The target was a DUF6968 domain-containing protein from Sphingomonadaceae.

Target sequence: MAGTGALPFVERVFEFDGGTLPVRFHTPVLQPGGEFRCYYCIEWPHGAKWKHACGLDGLQALILAMRSVHTLLIAHDLYSAGLLTWCDSADLDLPPAWPPYEPPSSD

Starting binder sequence: SSSNLTREEVKEIGERIAAKVEELLKEQGAKAKAELPPDPSFANLIEIEINYSKPPSMKEIWEGAKKVAGVVSKYFVSIELEPNKQVVVLIIR

Structure prediction before any mutation:
């Protein structure tokens, strides 16, 4: 479900299982509790998944949202199968895991 | 590549991490629980939900997240922040 900042401001469309996987980020929005919230949507073929990240400011919320997307995409079994890419590469060009991590072999 | 871990092995690793995180953050009243995602597409993913009995400020949650990063440094990780909890999402390999 989309929150107050439902209009997307950026997206990336990944190659996924012979089709596409759009991921859209929404403008981070200050919440009444003082945190910033960045909603995002991963448009999985079987159903769009809405999530959010919170932060001390909008930039932190956005960065954490991008890290969460990066983790979810790399964790998907089709990523390991070589079927989730961007620009035909396993390098998804998203903010890195925290802290540094040795990438898997591409056997 | 490494040998594949079973779901039980992933859960056991997650439970050990949750125990370490809970001890690390005990002064904040944190309780930590490891959960496997229900979607089988994420076989090596574990989520550690950290809930606080007295919700800290967002700044305090962020400082706690930095401490947690030290415990989980060998995994591919993201940390989700919320006003009264955080979720550490780990790829176990």
């Amino acid at each position: 479900m989309a929150g107050t900042g439902a209009l997307p401001f950026v997206e990336r469309v990944f190659e996924f299982d012979g089709g596409t996987l759009p991921v859209r980020f929404h403008t981070p929005v200050l919440q009444p509790g003082g945190e910033f919230r960045c909603y995002y949507c991963i448009e999985w073929p079987h159903g769009a998944k809405w999530k959010h990240a919170c932060g001390l400011d909008g930039l932190q919320a956005l960065i954490l949202a991008m890290r969460s997307v990066h983790t979810l995409l790399i964790a998907h079994d089709l990523y390991s199968a070589g079927l989730l890419t961007w620009c035909d590469s396993a390098d998804l060009d998203l903010p890195p895991a925290w802290p540094p991590y040795e990438p898997p072999s591409s056997d | 590549s490494s040998s594949n871990l079973t779901r039980e092995e992933v859960k056991e690793i997650g439970e050990r991490i949750a125990a370490k995180v809970e001890e690390l953050l005990k002064e904040q009243g944190a309780k930590a629980k490891a959960e496997l995602p229900p979607d089988p597409s994420f076989a090596n993913l574990i989520e550690i939900e950290i809930n606080y009995s007295k919700p800290p400020s967002m700044k305090e949650i962020w400082e706690g997240a930095k401490k947690v990063a030290g415990v989980v440094s060998k995994y591919f990780v993201s940390i989700e922040l919320e006003p009264n909890k955080q979720v550490v999402v780990l790829i176990i390999r």

All structures and binding changes described here were computed by modelling each variant, not measured.

## Variant 1: Proline at 43

The first replacement put proline in place of Ala43, a binder loop residue with no steady target contact. Judged against the starting design, the variant's predicted hold on the target was firmer, and it became the best design so far. Pro43 rested against the target's Asp77, although binder Ser73 lost contact with target Pro99. Proline restricts the backbone, so it may have steadied the loop while adding a contact.

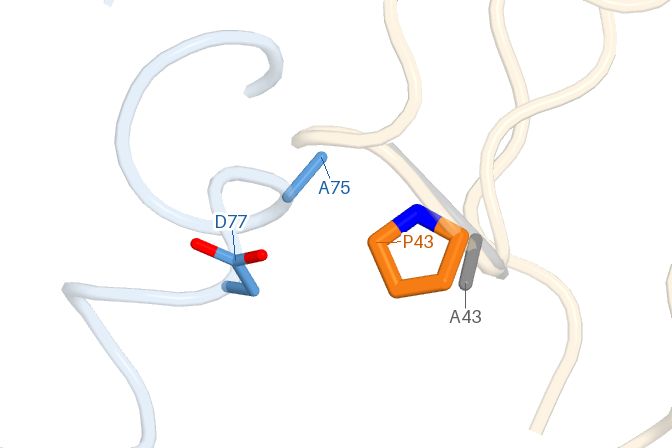
Proline (orange) in place of Ala43 (gray), with target Ala75 and Asp77 in blue. In every panel, a dashed line is a polar contact in that particular model; the text follows the consensus of the predictions, so the two can differ.

## Variant 2: Asparagine at 43

Next came asparagine in place of the binder's new Pro43, which lay against target Asp77. Engagement with the target was predicted to be impaired, so proline stayed. Asn43 only grazed target Ala75, and binder Phe76 lost its packing on target His70 and Thr71. A more flexible, polar residue probably held the loop less well.

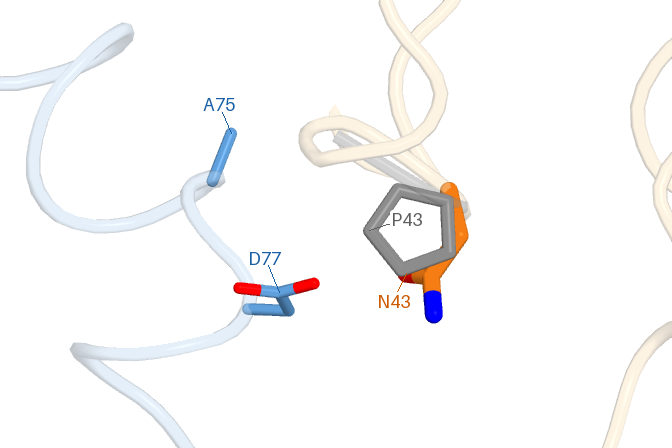
Asparagine in place of Pro43, with target Ala75 and Asp77.

## Variant 3: Tryptophan at 82

This variant had tryptophan in place of Glu82, a binder strand residue that packed against and hydrogen-bonded to target His52. It was expected to bind about as strongly as the best design so far and was not kept. Trp82 retained the packing without the hydrogen bond, suggesting that the bond was dispensable or that the large ring made up for it.

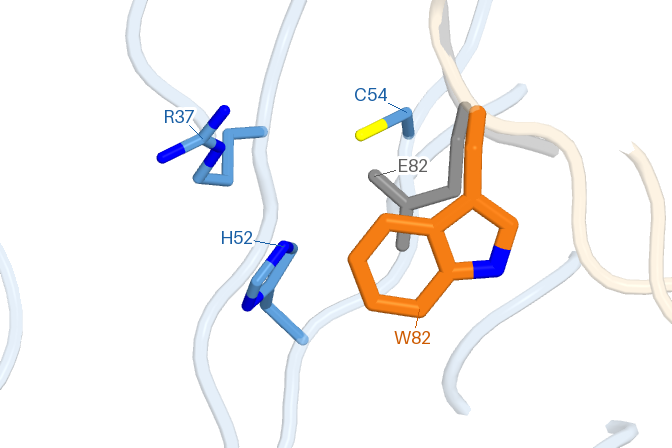
Tryptophan in place of Glu82, with target Arg37, His52 and Cys54.

## Variant 4: Isoleucine at 89

On the binder's last strand, isoleucine went in place of Val89, which touched Thr71 on a target helix. The modelled hold was neither firmer nor looser, and valine remained. Ile89 met the same threonine. Binder Glu80 gained hydrogen bonds to target Tyr40 and Ser68, while binder Phe42 lost target Leu72. Isoleucine branches close to the backbone, as valine does, and apparently filled much the same role.

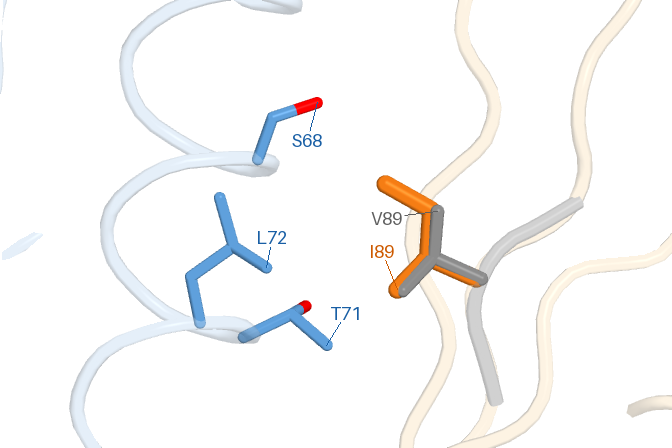
Isoleucine in place of Val89, with target Ser68, Thr71 and Leu72.

## Variant 5: Tyrosine at 62

Tyrosine was tried in place of Trp62, a binder helix residue lying against target Leu56 and Trp98. Predicted engagement was severely impaired, and tryptophan was retained. Tyr62 still touched both residues, plus target Gln60. Elsewhere, binder Ser73 gained target Tyr101 and binder Phe76 lost target His70. These contacts hardly explained so large a drop, but a smaller ring bearing a hydroxyl may have fitted this largely nonpolar patch poorly.

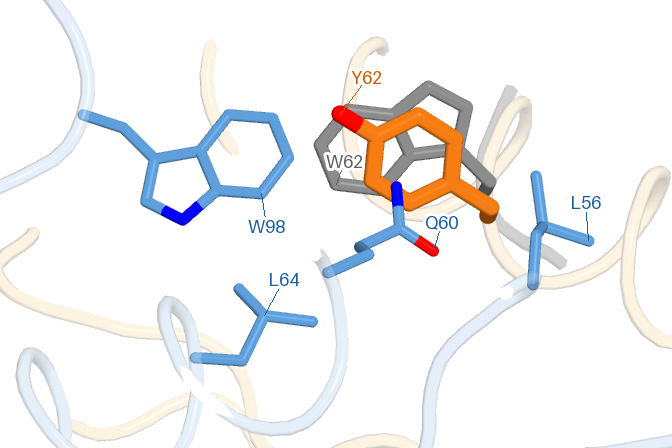
Tyrosine in place of Trp62, with target Leu56, Gln60, Leu64 and Trp98.

## Variant 6: Glutamate at 41

The next replacement was glutamate in place of Ser41, a binder loop residue that touched target His76 and shared a backbone hydrogen bond with target Asp77. The binder was predicted to bind less strongly, so the change was dropped. Both contacts survived, leaving the cause uncertain. One possibility was repulsion between the new negative charge and Asp77.

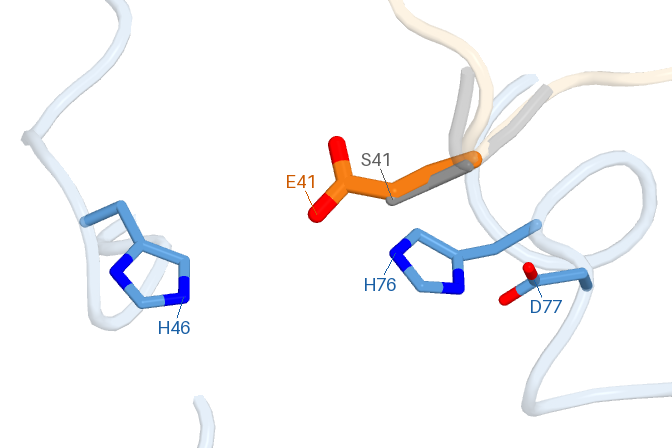
Glutamate in place of Ser41, with target His46, His76 and Asp77.

## Variant 7: Valine at 76

Here valine stood in place of Phe76, a binder loop residue nestled against target His70, Thr71, Ile74 and Ala97. Compared with the best design so far, the computed hold was essentially unchanged, and phenylalanine stayed. Val76 merely brushed Ile74 and Ala97. The ring evidently contributed less than its contacts suggested: a residue can touch a broad surface without being essential.

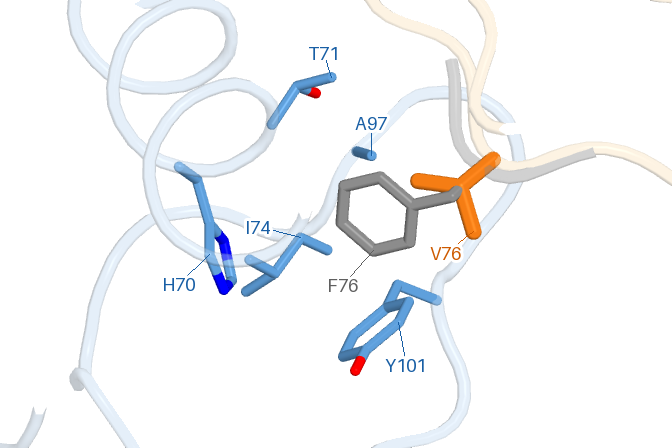
Valine in place of Phe76, with target His70, Thr71, Ile74, Ala97 and Tyr101.

## Variant 8: Phenylalanine at 77

Phenylalanine went in place of Val77, a binder strand residue whose backbone hydrogen-bonded to that of target Trp98. Engagement was predicted to be enhanced, making this the best design so far. Phe77 packed against Trp98, although the backbone bond was no longer seen and binder Phe42 lost target Leu72. Added aromatic surface against the exposed tryptophan probably outweighed those losses.

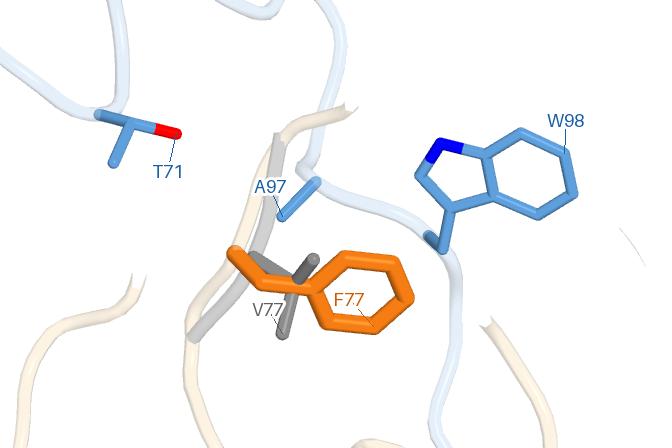
Phenylalanine in place of Val77, with target Thr71, Ala97 and Trp98.

## Variant 9: Alanine at 58

This variant carried alanine in place of Met58, which reached from a binder helix to target Glu35, Cys54 and Gly55. It was expected to bind far less strongly and was set aside. Ala58 touched only target Leu56, and binder Ser78 lost its hydrogen bond to target Thr71. Methionine's long, pliable side chain could lie along the target's strands, whereas a lone methyl group likely left a gap.

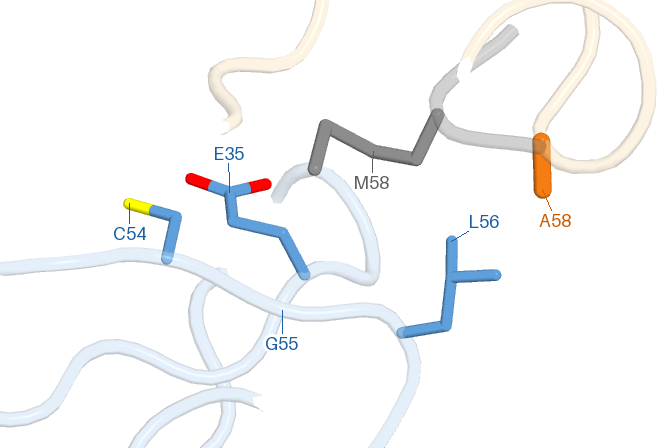
Alanine in place of Met58, with target Glu35, Cys54, Gly55 and Leu56.

## Variant 10: Methionine at 78

Methionine was put in place of Ser78, a binder strand residue that touched target Arg67 and hydrogen-bonded to target Thr71. The predicted hold was neither tighter nor weaker, so serine remained. Met78 gave up that bond but lay against target Leu64, Arg67 and Ser68, and binder Phe42 regained target Leu72. Meanwhile, binder Glu80 lost its salt bridge to target Lys51, and binder Leu81 its backbone bond to target Cys54. New packing and lost polar contacts may have cancelled out.

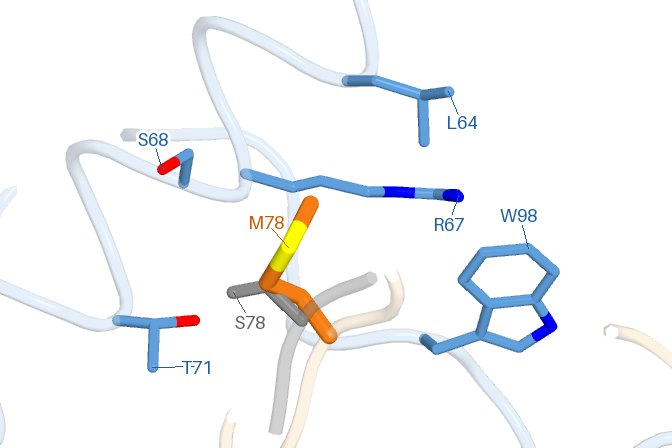
Methionine in place of Ser78, with target Leu64, Arg67, Ser68, Thr71 and Trp98.

## Variant 11: Leucine at 42

Leucine came next, in place of Phe42, a binder loop residue resting on target Trp44, Ala75 and His76. Modelled engagement was impaired, and phenylalanine was kept. Leu42 held on to Ala75 and His76 but no longer reached Trp44, and the backbone bond between binder Leu81 and target Cys54 disappeared. Being nonpolar was apparently not enough here without the ring's reach and flat face.

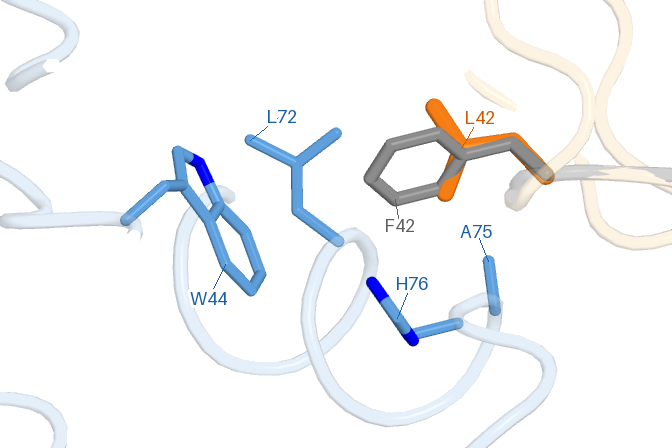
Leucine in place of Phe42, with target Trp44, Leu72, Ala75 and His76.

## Variant 12: Leucine at 89

This variant had leucine in place of the binder's Val89, which lay against target Thr71. It was predicted to bind more strongly and became the best design so far. Leu89 packed on target Ser68 and Leu72 instead. Binder Glu80 traded its salt bridge with target Lys51 for hydrogen bonds to target Tyr40 and Ser68. Those bonds had also appeared with isoleucine, without benefit, so the likelier cause was shape: leucine branches farther out and could reach Leu72.

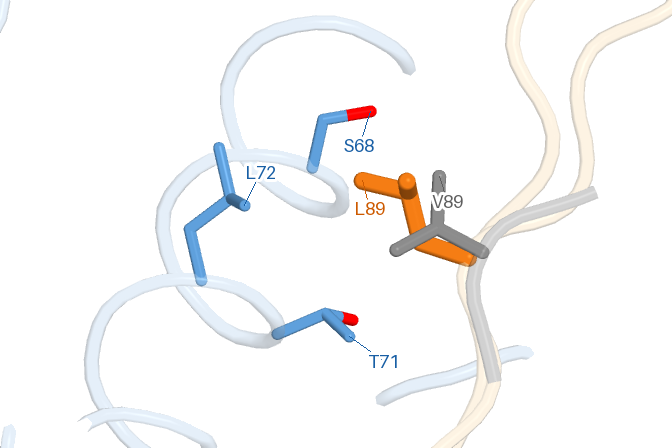
Leucine in place of Val89, with target Ser68, Thr71 and Leu72.

## Variant 13: Phenylalanine at 80

Phenylalanine was tried in place of Glu80, the binder strand residue now hydrogen-bonded to target Tyr40 and Ser68 and touching target Ala53. Against the best design so far, the computed hold was about the same, and glutamate stayed. Phe80 kept only the Ala53 contact, while binder Leu89 picked up target Thr71. The hydrogen bonds may have offered little net gain, since polar groups must shed water to form them.

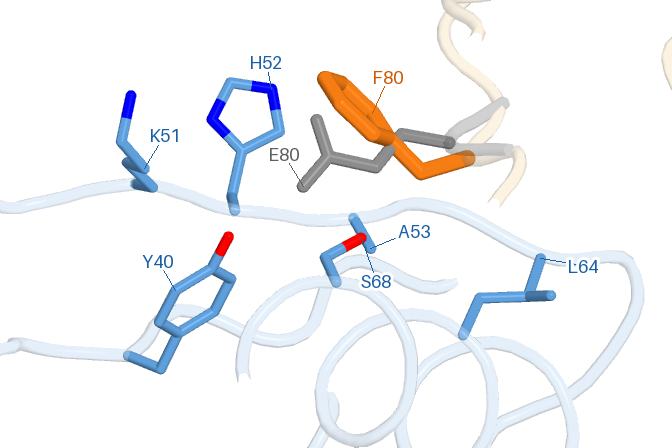
Phenylalanine in place of Glu80, with target Tyr40, Lys51, His52, Ala53, Leu64 and Ser68.

## Variant 14: Threonine at 73

Threonine went in place of Ser73, a binder loop residue then touching target Pro100. Engagement was expected to be preserved, and the replacement was not carried forward. Thr73 made only glancing contact with target Pro99. This position's partners had shifted between variants, suggesting a loose contact with little to gain from an extra methyl group.

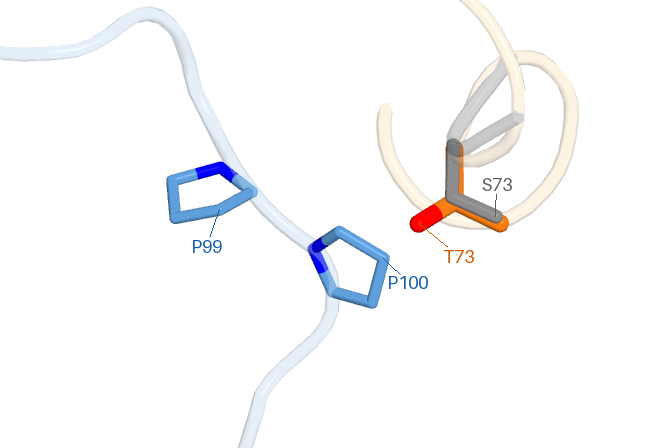
Threonine in place of Ser73, with target Pro99 and Pro100.

## Variant 15: Alanine at 41

This time alanine stood in place of the binder's Ser41, which touched target His76 and bonded through its backbone to target Asp77. The variant was predicted to bind just as strongly, and serine remained. Ala41 kept both contacts, so the hydroxyl appeared unnecessary. Glutamate's earlier penalty therefore probably came from its charge or size.

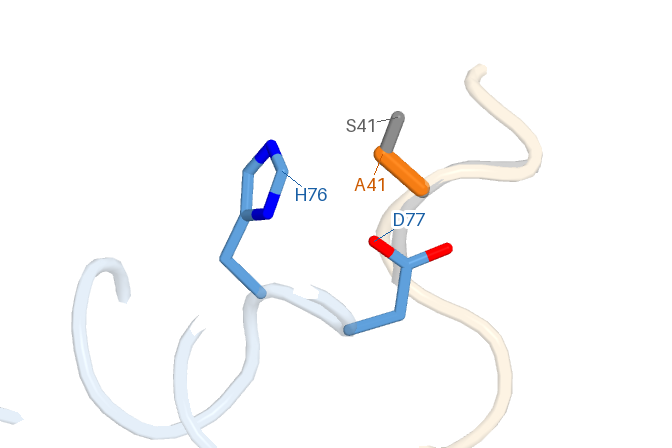
Alanine in place of Ser41, with target His76 and Asp77.

## Variant 16: Proline at 82

Proline was put in place of Glu82, the binder strand residue that packed on and hydrogen-bonded to target His52. The predicted hold was much looser, and the variant was discarded. Pro82 scarcely reached target His52 and Cys54, and binder Pro83 lost target Glu35. Tryptophan had shed the same hydrogen bond without penalty, which pointed to lost packing or backbone strain. Proline lacks an amide hydrogen and often distorts strands.

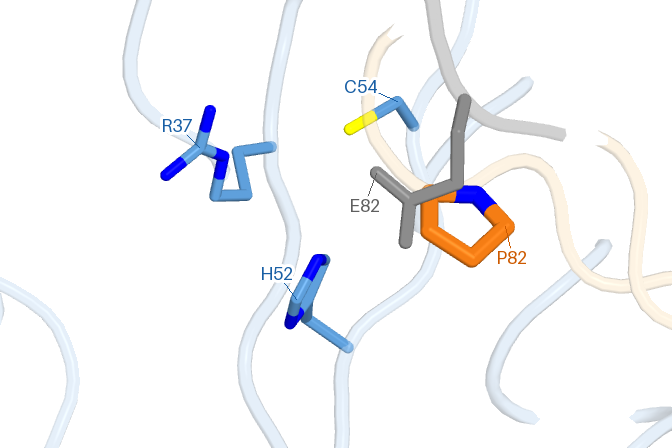
Proline in place of Glu82, with target Arg37, His52 and Cys54.

## Variant 17: Methionine at 62

Methionine went in place of the binder's Trp62, which now lay against target Leu56, Gln60 and Trp98. Engagement was predicted to be impaired, so tryptophan stayed. Met62 kept Gln60 and Trp98 but lost Leu56, which binder Met58 touched instead. Together with the tyrosine result, this suggested that the site suited tryptophan's broad double ring.

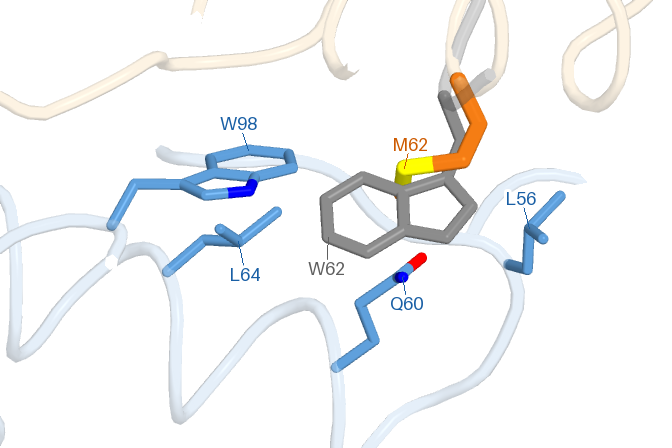
Methionine in place of Trp62, with target Leu56, Gln60, Leu64 and Trp98.

## The final design

The best design overall was variant 12, with proline in place of Ala43, phenylalanine in place of Val77 and leucine in place of Val89. It was predicted to bind far better than the starting design, and its interface was modelled with confidence.

Final binder sequence: SSSNLTREEVKEIGERIAAKVEELLKEQGAKAKAELPPDPSFPNLIEIEINYSKPPSMKEIWEGAKKVAGVVSKYFFSIELEPNKQVVLLIIR

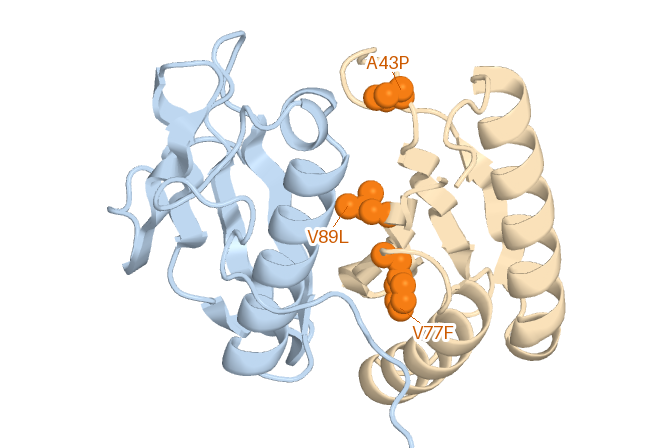
The final complex, with the target in pale blue, the binder in pale orange and the side chains that differ from the start as orange spheres.

## What the predictions favored

The predictions favored well-fitted nonpolar side chains in three areas. Around target Trp98, they preferred tryptophan at binder position 62 and phenylalanine at 77. Over target Glu35, Cys54 and Gly55, they preferred a long methionine at 58. Along the target helix from Ser68 to Ala75 and the loops beside it, they preferred leucine at 89, an aromatic ring at 42 reaching target Trp44, and a rigid proline at 43 against target Asp77.

Binder positions 73, 76, 78 and 80 each tolerated the one alternative tried, and individual side-chain hydrogen bonds seemed to matter less than packing. Position 41 accepted small, neutral serine or alanine, while 82 accepted glutamate or tryptophan against target His52.

The predictions argued against smaller side chains at binder positions 42, 58 and 62, asparagine at 43, glutamate at 41 beside target Asp77, and proline in the strand at 82.